# Substitutions in a minibinder against a DUF4283 domain-containing protein

Target sequence, from a DUF4283 domain-containing protein of Linum trigynum: MGSSKDNDQVLVFDDEDVEESMACTRLSLIGRLFMDNMPVALLQRIVNNLWRCRSPVAVLEADMGLLQFLFNDEAYRDRVLQKAPWIIKDHVLMLMEWEPVTEELFHRLAWVPF

Starting minibinder, 74 residues: SAARRQRYLARSLRFAEEQRASGRSVQDIFEAVLAGARAKGLSRREMRDVLEPVVVVSGSDEAEEIYRRIVEAL

This is the structural model for those sequences.
Amino acid sequence: MGSSKDNDQVLVFDDEDVEESMACTRLSLIGRLFMDNMPVALLQRIVNNLWRCRSPVAVLEADMGLLQFLFNDEAYRDRVLQKAPWIIKDHVLMLMEWEPVTEELFHRLAWVPF
Amino acid sequence: SAARRQRYLARSLRFAEEQRASGRSVQDIFEAVLAGARAKGLSRREMRDVLEPVVVVSGSDEAEEIYRRIVEAL
Repeated sequence: MGSSKDNDQVLVFDDEDVEESMACTRLSLIGRLFMDNMPVALLQRIVNNLWRCRSPVAVLEADMGLLQFLFNDEAYRDRVLQKAPWIIKDHVLMLMEWEPVTEELFHRLAWVPF
Repeated sequence: SAARRQRYLARSLRFAEEQRASGRSVQDIFEAVLAGARAKGLSRREMRDVLEPVVVVSGSDEAEEIYRRIVEAL
């Protein structure tokens, strides 16, 4: 009988939960940092000091050398996007709303007029 | 795939929120996410990814330290 209350729950990953994917998308940005070989852990510390969000922002690697920034609050995510682009160690960080990485999206982020 | 990655991040984020609301310790939540990732056969990169939402939800230096220790052991 599978009725136990399980405080020892383990996360189960399911490939069918599209609704949850949309919630995470609204909490994310895609970005391109125009600096070679910036360690993600260092970048995460830098942006958390710079943006001063109430909860830490996670920095994850995305395809094609792009970055994903995951927020815990949509308003903070929107504020960071509104103030883009940012300057990180004298290099530009371009940001946009999260979308699946494609060549079209990459070119949109890869071109920075100076 | 990007769609799969977003599904896993979203699932981890929701799980971490629910477990934190239930009073489960941050350490136990990390271990529960990691156990699920191993059971699903996620790659090391995918494991690093799905652990990040626990940091985001917990919002503390303790959570960041636990994350770092776990990721170094992967």

The starting design met the target in two regions. Binder helices 1 and 2 held the target's N-terminal loop, including the hydrophobic Val10, Leu11 and Phe13 and the acidic Asp14 and Asp15. Helices 1 and 3 covered a strand surface formed by target Ala58, Leu60 and Leu70, while helix 1 also reached the target helix bearing Glu20 and Thr25. All structures and binding changes described here were computed, not measured. Each variant was made from, and compared with, the best design up to that point, termed the parent sequence.

## F15P/R45E

Against the parent sequence, F15P/R45E lost by a wide margin on predicted binding. In the parent, binder Phe15 lay against target Gln9, Val10 and Leu11, and binder Arg45 against target Glu61. The variant could not be placed reliably on the target. Proline may have distorted helix 1 while removing the aromatic contact, and Glu45 may have repelled target Glu61, but these effects were not separated.

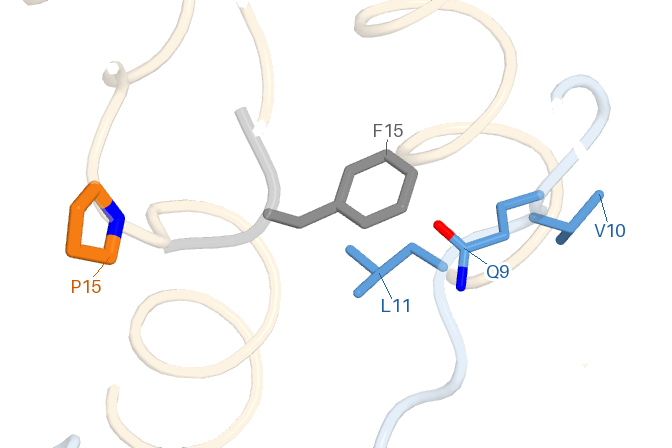
F15P overlaid on the parent pose, with the old side chain in gray, the new one in orange, and target Gln9, Val10 and Leu11 in blue. These views use one predicted model apiece and draw its polar contacts as dashes; the text goes by what most predictions agree on, which may be fewer bonds.

## R5V

Much weaker binding was computed for R5V. Binder Arg5, in helix 1, had donated a hydrogen bond to the backbone of target Glu61, and no dependable binding mode emerged without it. Valine's short side chain cannot make that bond and is less suited to a helix, either of which could account for the loss.

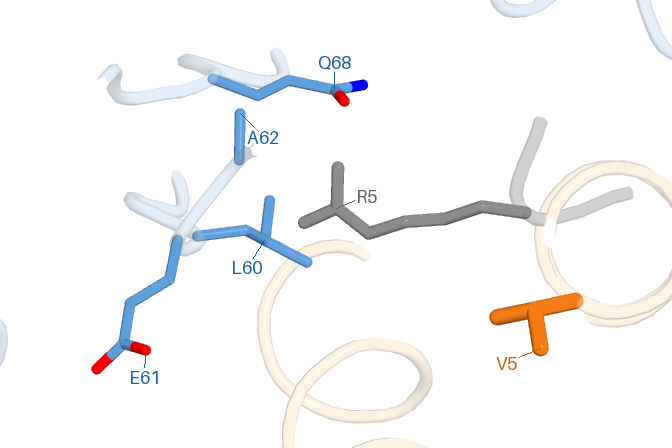
R5V overlaid on the parent pose, near target Leu60, Glu61, Ala62 and Gln68.

## D49Q/V50Y

Given D49Q/V50Y, the variant was expected to roughly equal the parent sequence in binding. Both helix 3 positions kept their partners: binder Gln49 rested on target Leu60, and binder Tyr50 on target Phe13. Binder Ala10 also gained contact with target Cys24. The larger side chains were apparently accommodated without net benefit, and the pair was not retained.

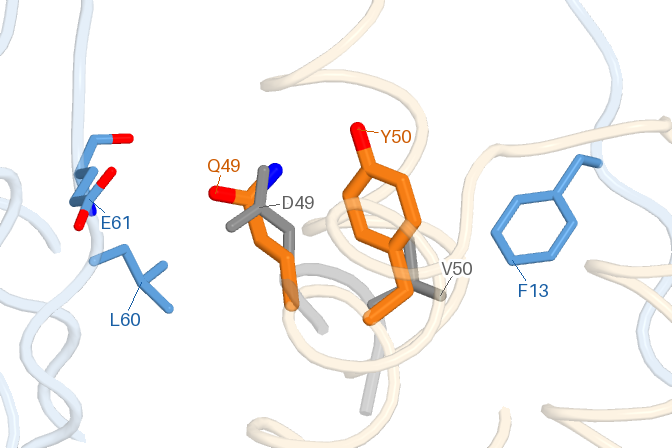
D49Q/V50Y with target Phe13, Leu60 and Glu61.

## L13T

L13T, within helix 1, was predicted to disfavor binding. Binder Leu13 had only grazed target Leu27 and Asn72, yet the threonine variant had no well-defined position on the target. Such marginal contacts explained little, although the lower helix propensity of threonine may have contributed.

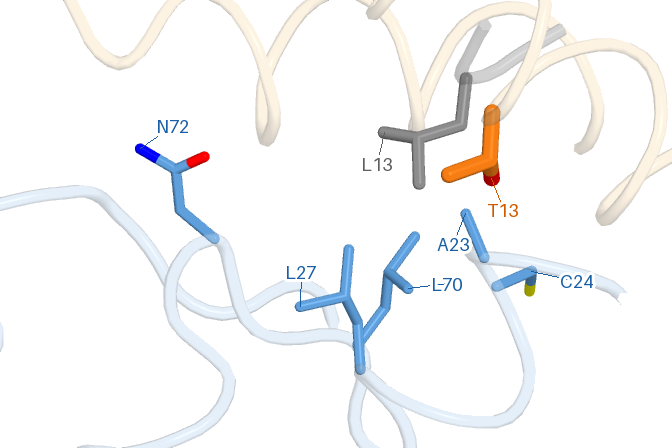
L13T with target Ala23, Cys24, Leu27, Leu70 and Asn72.

## F15L/V50A

In the model, the F15L/V50A variant bound far less tightly than the parent sequence. Binder Phe15 had covered target Gln9, Val10 and Leu11, and binder Val50 had met target Phe13. With both side chains reduced, the arrangement of the complex became uncertain. Thinner hydrophobic packing around the target loop was a plausible cause, though neither substitution was tested alone.

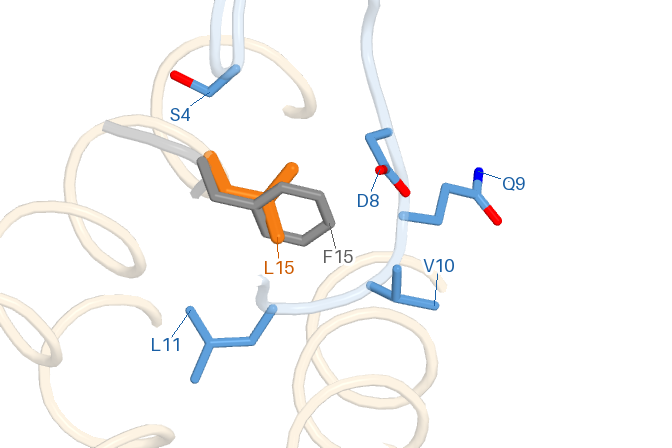
F15L with target Asp8, Gln9, Val10 and Leu11.

## A35F

Introduced into the parent sequence, A35F left predicted binding about the same. Binder Ala35, in helix 2, contacted target Val10, and Phe35 did likewise. The site seemed to have room for a ring but offered it no additional steady partner, and alanine was kept.

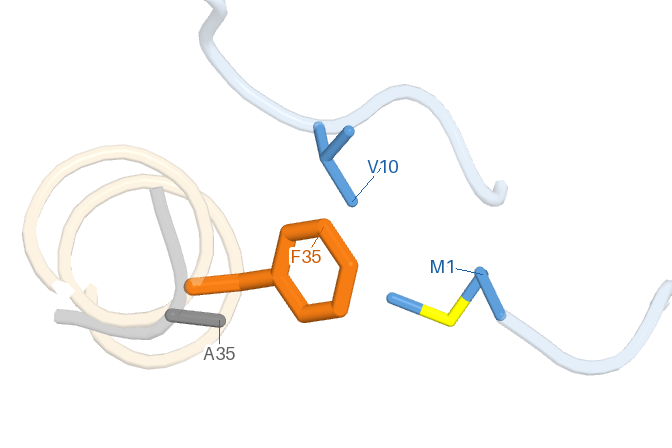
A35F with target Met1 and Val10.

## L9M

L9M was predicted to lose to the parent sequence on binding. Binder Leu9, in helix 1, had sat against target Leu60, whereas no trustworthy placement was found with Met9. Both side chains are hydrophobic, so the branched shape of leucine may have fitted the strand surface better than flexible methionine.

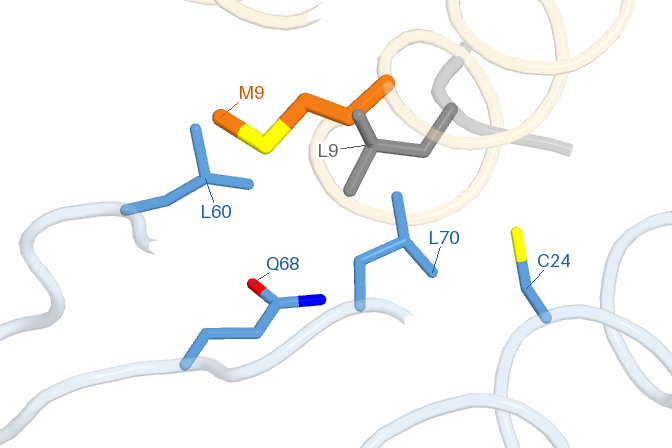
L9M with target Cys24, Leu60, Gln68 and Leu70.

## A3E

Tighter binding was computed for A3E. Neither Ala3 nor Glu3 of the binder made a persistent target contact, but binder Ala2 gained packing against target Trp98, and binder Leu9 against target Cys24. Glutamate near a helix N-terminus complements the helix dipole, so the benefit may have come indirectly from a steadier helix 1. A3E was carried forward.

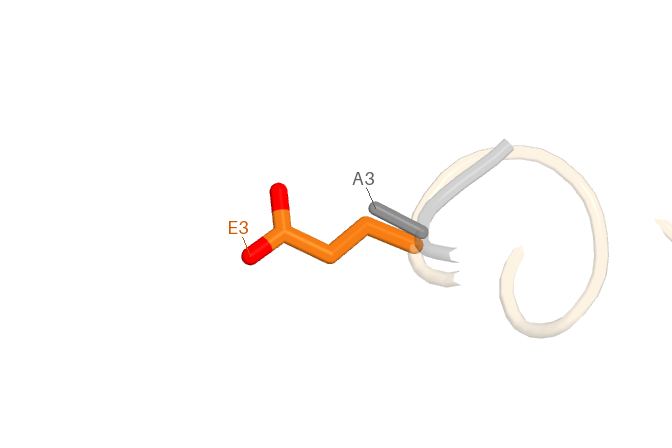
A3E, with no target residue near enough to be drawn.

## R4E/E52D

With R4E/E52D, the variant was expected to fall short of the new parent sequence in binding. Binder Arg4 had brushed target Asp15, whereas Glu4 had no lasting contact. In helix 3, binder Glu52 had lain across target Ala58 and Leu60, but the shorter Asp52 only skimmed target Gln44, Val59 and Leu60.

Hydrogen bonds from binder Gln6 to target Thr25 and from binder Tyr8 to target Asp15 were also lost. New contacts from binder Arg11 to target Phe13 and from binder Glu17 to target Asn72 evidently did not compensate. Either the charge reversal or the shortening could have been responsible.

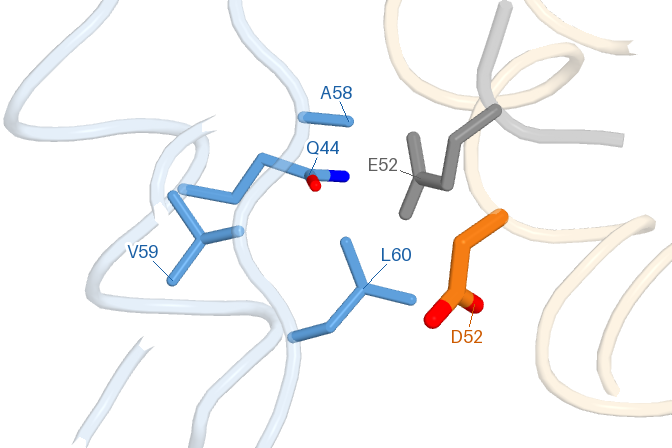
E52D with target Gln44, Ala58, Val59 and Leu60.

## L9F/A32M

L9F/A32M strongly disfavored binding in the model. Binder Leu9 had contacted target Cys24 and Leu60, while binder Ala32, in helix 2, shared a backbone hydrogen bond with target Leu11. The variant gave no convincing complex. Added bulk at either site could have forced the chains apart, but the individual contributions were unresolved.

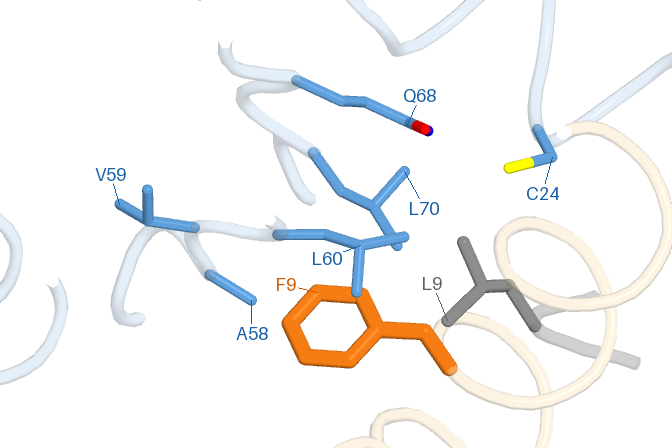
L9F with target Cys24, Ala58, Leu60, Gln68 and Leu70.

## L13T in the A3E background

This L13T variant was predicted to bind much less tightly than the parent sequence. Binder Leu13 again made only glancing contact with target Leu27 and Asn72, and threonine again left the binding mode undetermined. Glu3 therefore did not offset the apparent cost of a small, polar, β-branched residue in the middle of helix 1.

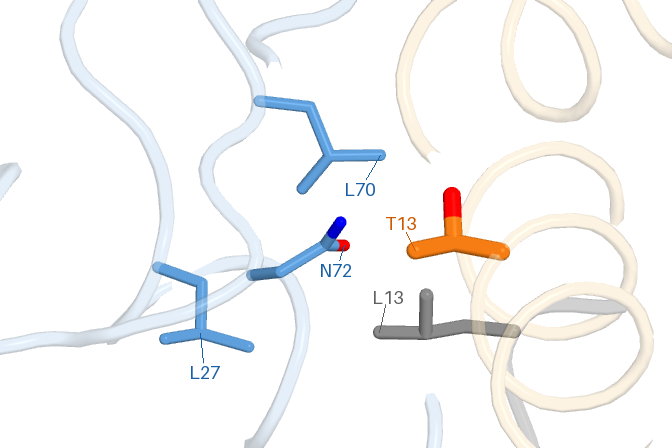
L13T with target Leu27, Leu70 and Asn72.

## L9I

Built into the parent sequence, L9I greatly loosened computed binding. Binder Leu9 had reached target Cys24 and Leu60, but Ile9 retained only Leu60. Binder Gln6 and Arg45 lost hydrogen bonds to target Thr25 and the Glu61 backbone, respectively, and binder Val56 lost its packing against target Asn72. Binder Arg7 and Glu17 gained contacts with target Ser21 and Asn72. Together with L9M, this suggested that shape mattered at position 9, beyond hydrophobicity.

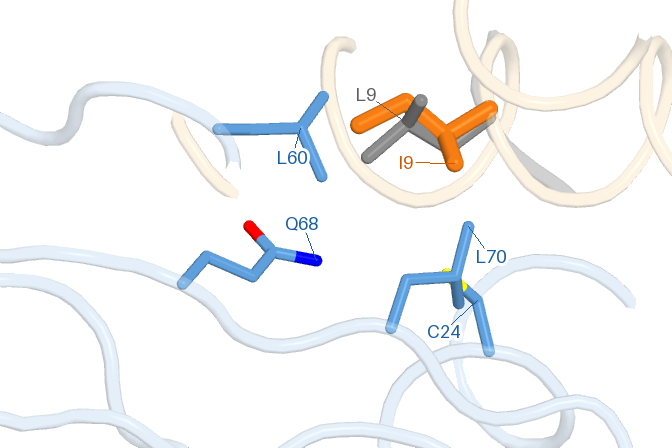
L9I with target Cys24, Leu60, Gln68 and Leu70.

## E17D

Against the parent sequence, E17D roughly tied on predicted binding. Binder Glu17, in helix 1, had just reached target Asn72, and Asp17 had no stable partner. The salt bridge of binder Arg14 moved from target Glu20 to Glu19, and binder Ala10 lost contact with Glu20. Meanwhile, binder Arg11 met target Glu19, and binder Arg5 hydrogen-bonded to target Gln68. These exchanges appeared to cancel, and E17D was not adopted.

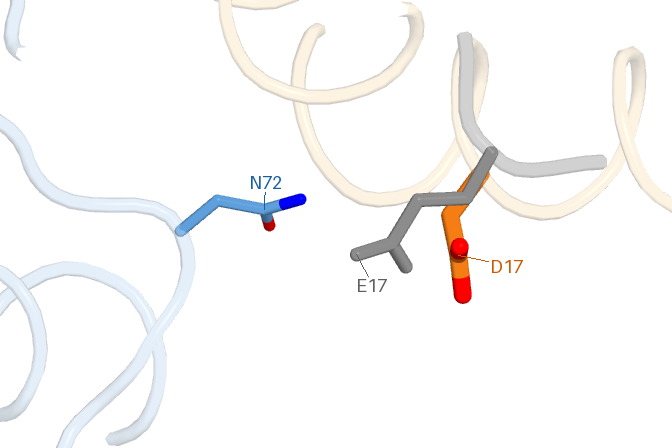
E17D with target Asn72.

## A35S/V56H

Far weaker binding was computed for A35S/V56H. Binder Ala35 had touched target Val10, and binder Val56, in helix 3, had nestled against target Ala58 and Asn72. The variant's contacts could not be assigned with confidence. Both substitutions put polar groups at packing sites, and histidine also added bulk, so either may have disturbed the fit.

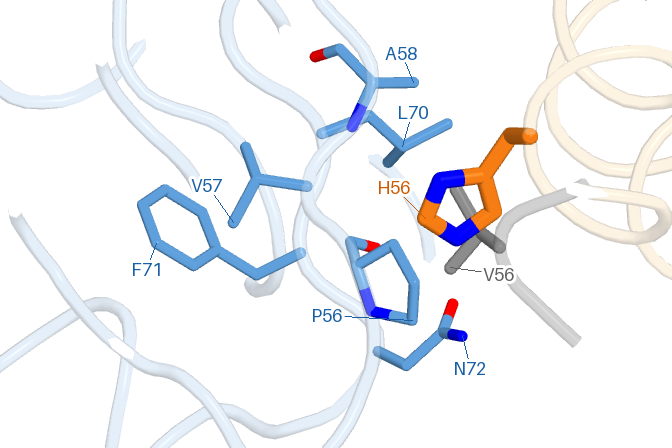
V56H with target Pro56, Ala58, Leu70 and Asn72.

## E52D

Given E52D alone, the variant was expected to trail the parent sequence in binding. Binder Asp52 kept the contacts of Glu52 with target Ala58 and Leu60. However, binder Gln6 and Leu9 lost packing against target Ser21 and Cys24, respectively, while binder Arg5 gained a hydrogen bond to target Gln68. The shortening was thus unfavorable even without R4E, perhaps because it altered how the binder was seated.

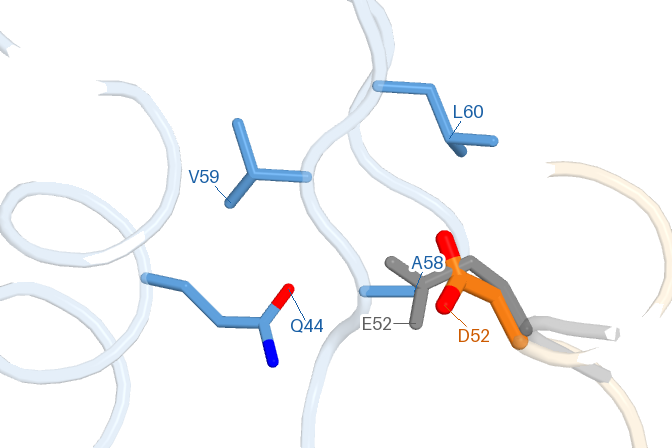
E52D with target Gln44, Ala58, Val59 and Leu60.

## L13Y/E64I

L13Y/E64I was predicted to favor binding. Where binder Leu13 had scarcely reached target Leu27, Tyr13 packed against it. In helix 4, binder Glu64 had lacked a steady partner, whereas Ile64 met target Pro56. Binder Pro53 and Val55 also gained contacts with target Leu70 and Pro56, respectively, and binder Arg5 hydrogen-bonded to target Gln68, although binder Leu9 lost target Cys24. Broader nonpolar coverage probably explained the gain, but neither substitution could be credited alone. Both were carried forward.

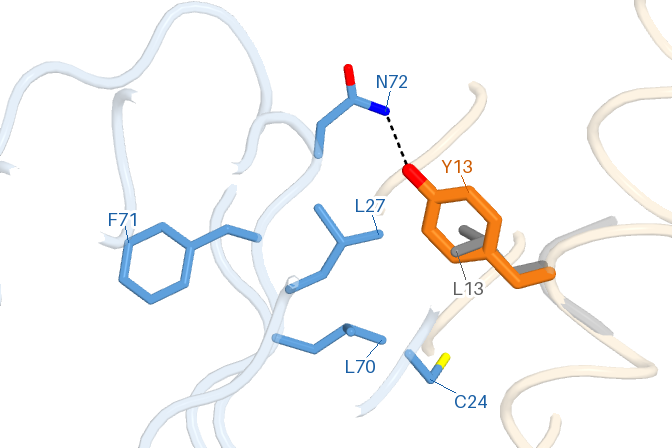
L13Y with target Cys24, Leu27, Leu70, Phe71 and Asn72.

## A10K/A21R

As modelled, the A10K/A21R variant bound far less tightly than the updated parent sequence. In helix 1, binder Ala10 had sat against target Glu20, while binder Ala21 made no consistent contact. No reliable complex was obtained. Lysine may have been too large for this close approach despite the acidic surroundings, though an effect of Arg21 could not be excluded.

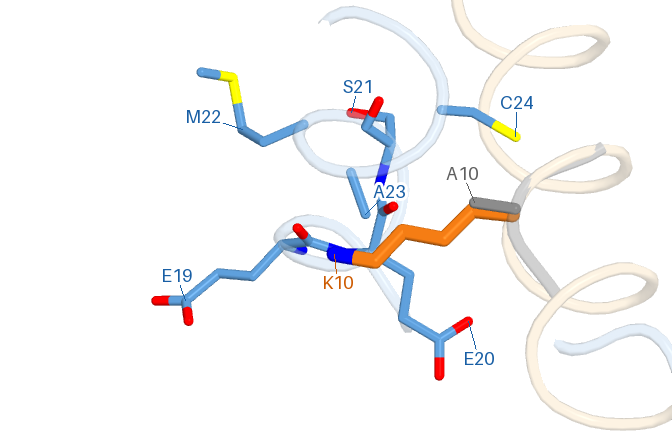
A10K overlaid on the parent pose, beside target Glu19 through Cys24.

## A10G

Placed in the parent sequence, A10G tightened predicted binding. The packing of binder Ala10 against target Glu20 gave way to faint contacts between Gly10 and target Glu20 and Cys24. Binder Arg11 now lay against target Glu20, and binder Glu3 against target Pro100. Although glycine usually destabilizes helices, removing the methyl group may have let helix 1 settle more closely on the target. A10G was carried forward.

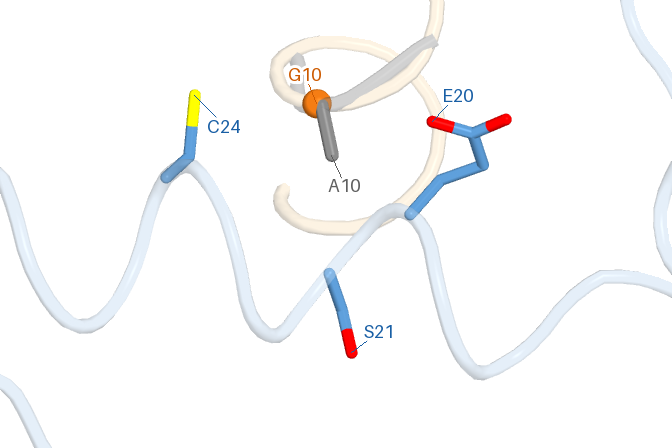
A10G with target Glu20, Ser21 and Cys24.

## E52Q

E52Q lost heavily to the parent sequence on predicted binding. Binder Gln52 preserved the packing of Glu52 against target Ala58 and Leu60, and added hydrogen bonds to target Gln44 and the Val59 backbone. Binder Tyr13 shifted its packing from target Cys24 to Asn72. These contacts did not explain so large a loss. Taken with E52D, the result suggested that both the charge and the length of glutamate mattered.

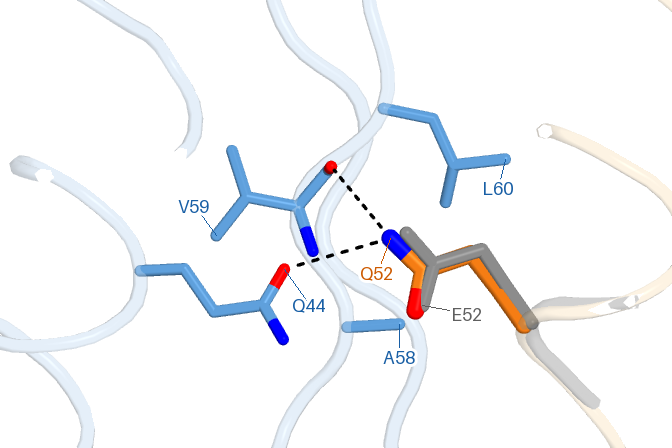
E52Q with target Gln44, Ala58, Val59 and Leu60.

## A3E/A10G/L13Y/E64I

The best design combined these four substitutions and was predicted to bind far better than the starting minibinder.

Final sequence: SAERRQRYLGRSYRFAEEQRASGRSVQDIFEAVLAGARAKGLSRREMRDVLEPVVVVSGSDEAIEIYRRIVEAL

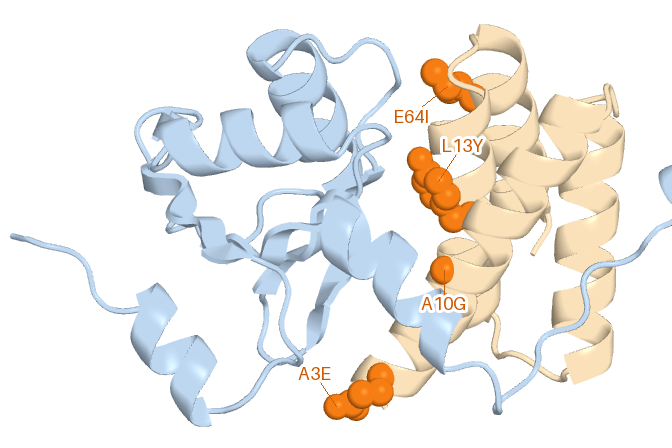
The final complex, with the target in pale blue, the binder in pale orange, and side chains that differ from the start as orange spheres.

## What the predictions favored

Along the target loop, the predictions favored hydrophobic cover with polar contacts at its edges. Binder Phe15 lay over target Gln9 to Leu11, and binder Ala32 paired with the backbone of target Leu11. Binder Tyr8, Lys40, Leu42 and Val50 surrounded target Phe13, with Tyr8 and Lys40 also engaging target Asp15. Larger side chains at binder positions 35, 49 and 50 were tolerated without gain.

Facing the target strands and helix, the preferred binder had a long hydrogen-bond donor at position 5 (arginine), leucine at 9, minimal bulk at 10, glutamate at 52 and probably a compact nonpolar residue at 56. Glutamate at 3 helped, as did tyrosine at 13 paired with isoleucine at 64. In the final model, binder Tyr13 packed against target Cys24 and Leu27 and hydrogen-bonded to target Asn72, whereas binder Ile64 was no longer among the interface contacts.

The predictions argued against valine at binder position 5, threonine at 13, and even conservative replacements of Leu9 or Glu52. Paired substitutions also cautioned, less decisively, against proline or a smaller residue at 15, bulk at 10 or 32, an acid at 45 and histidine at 56.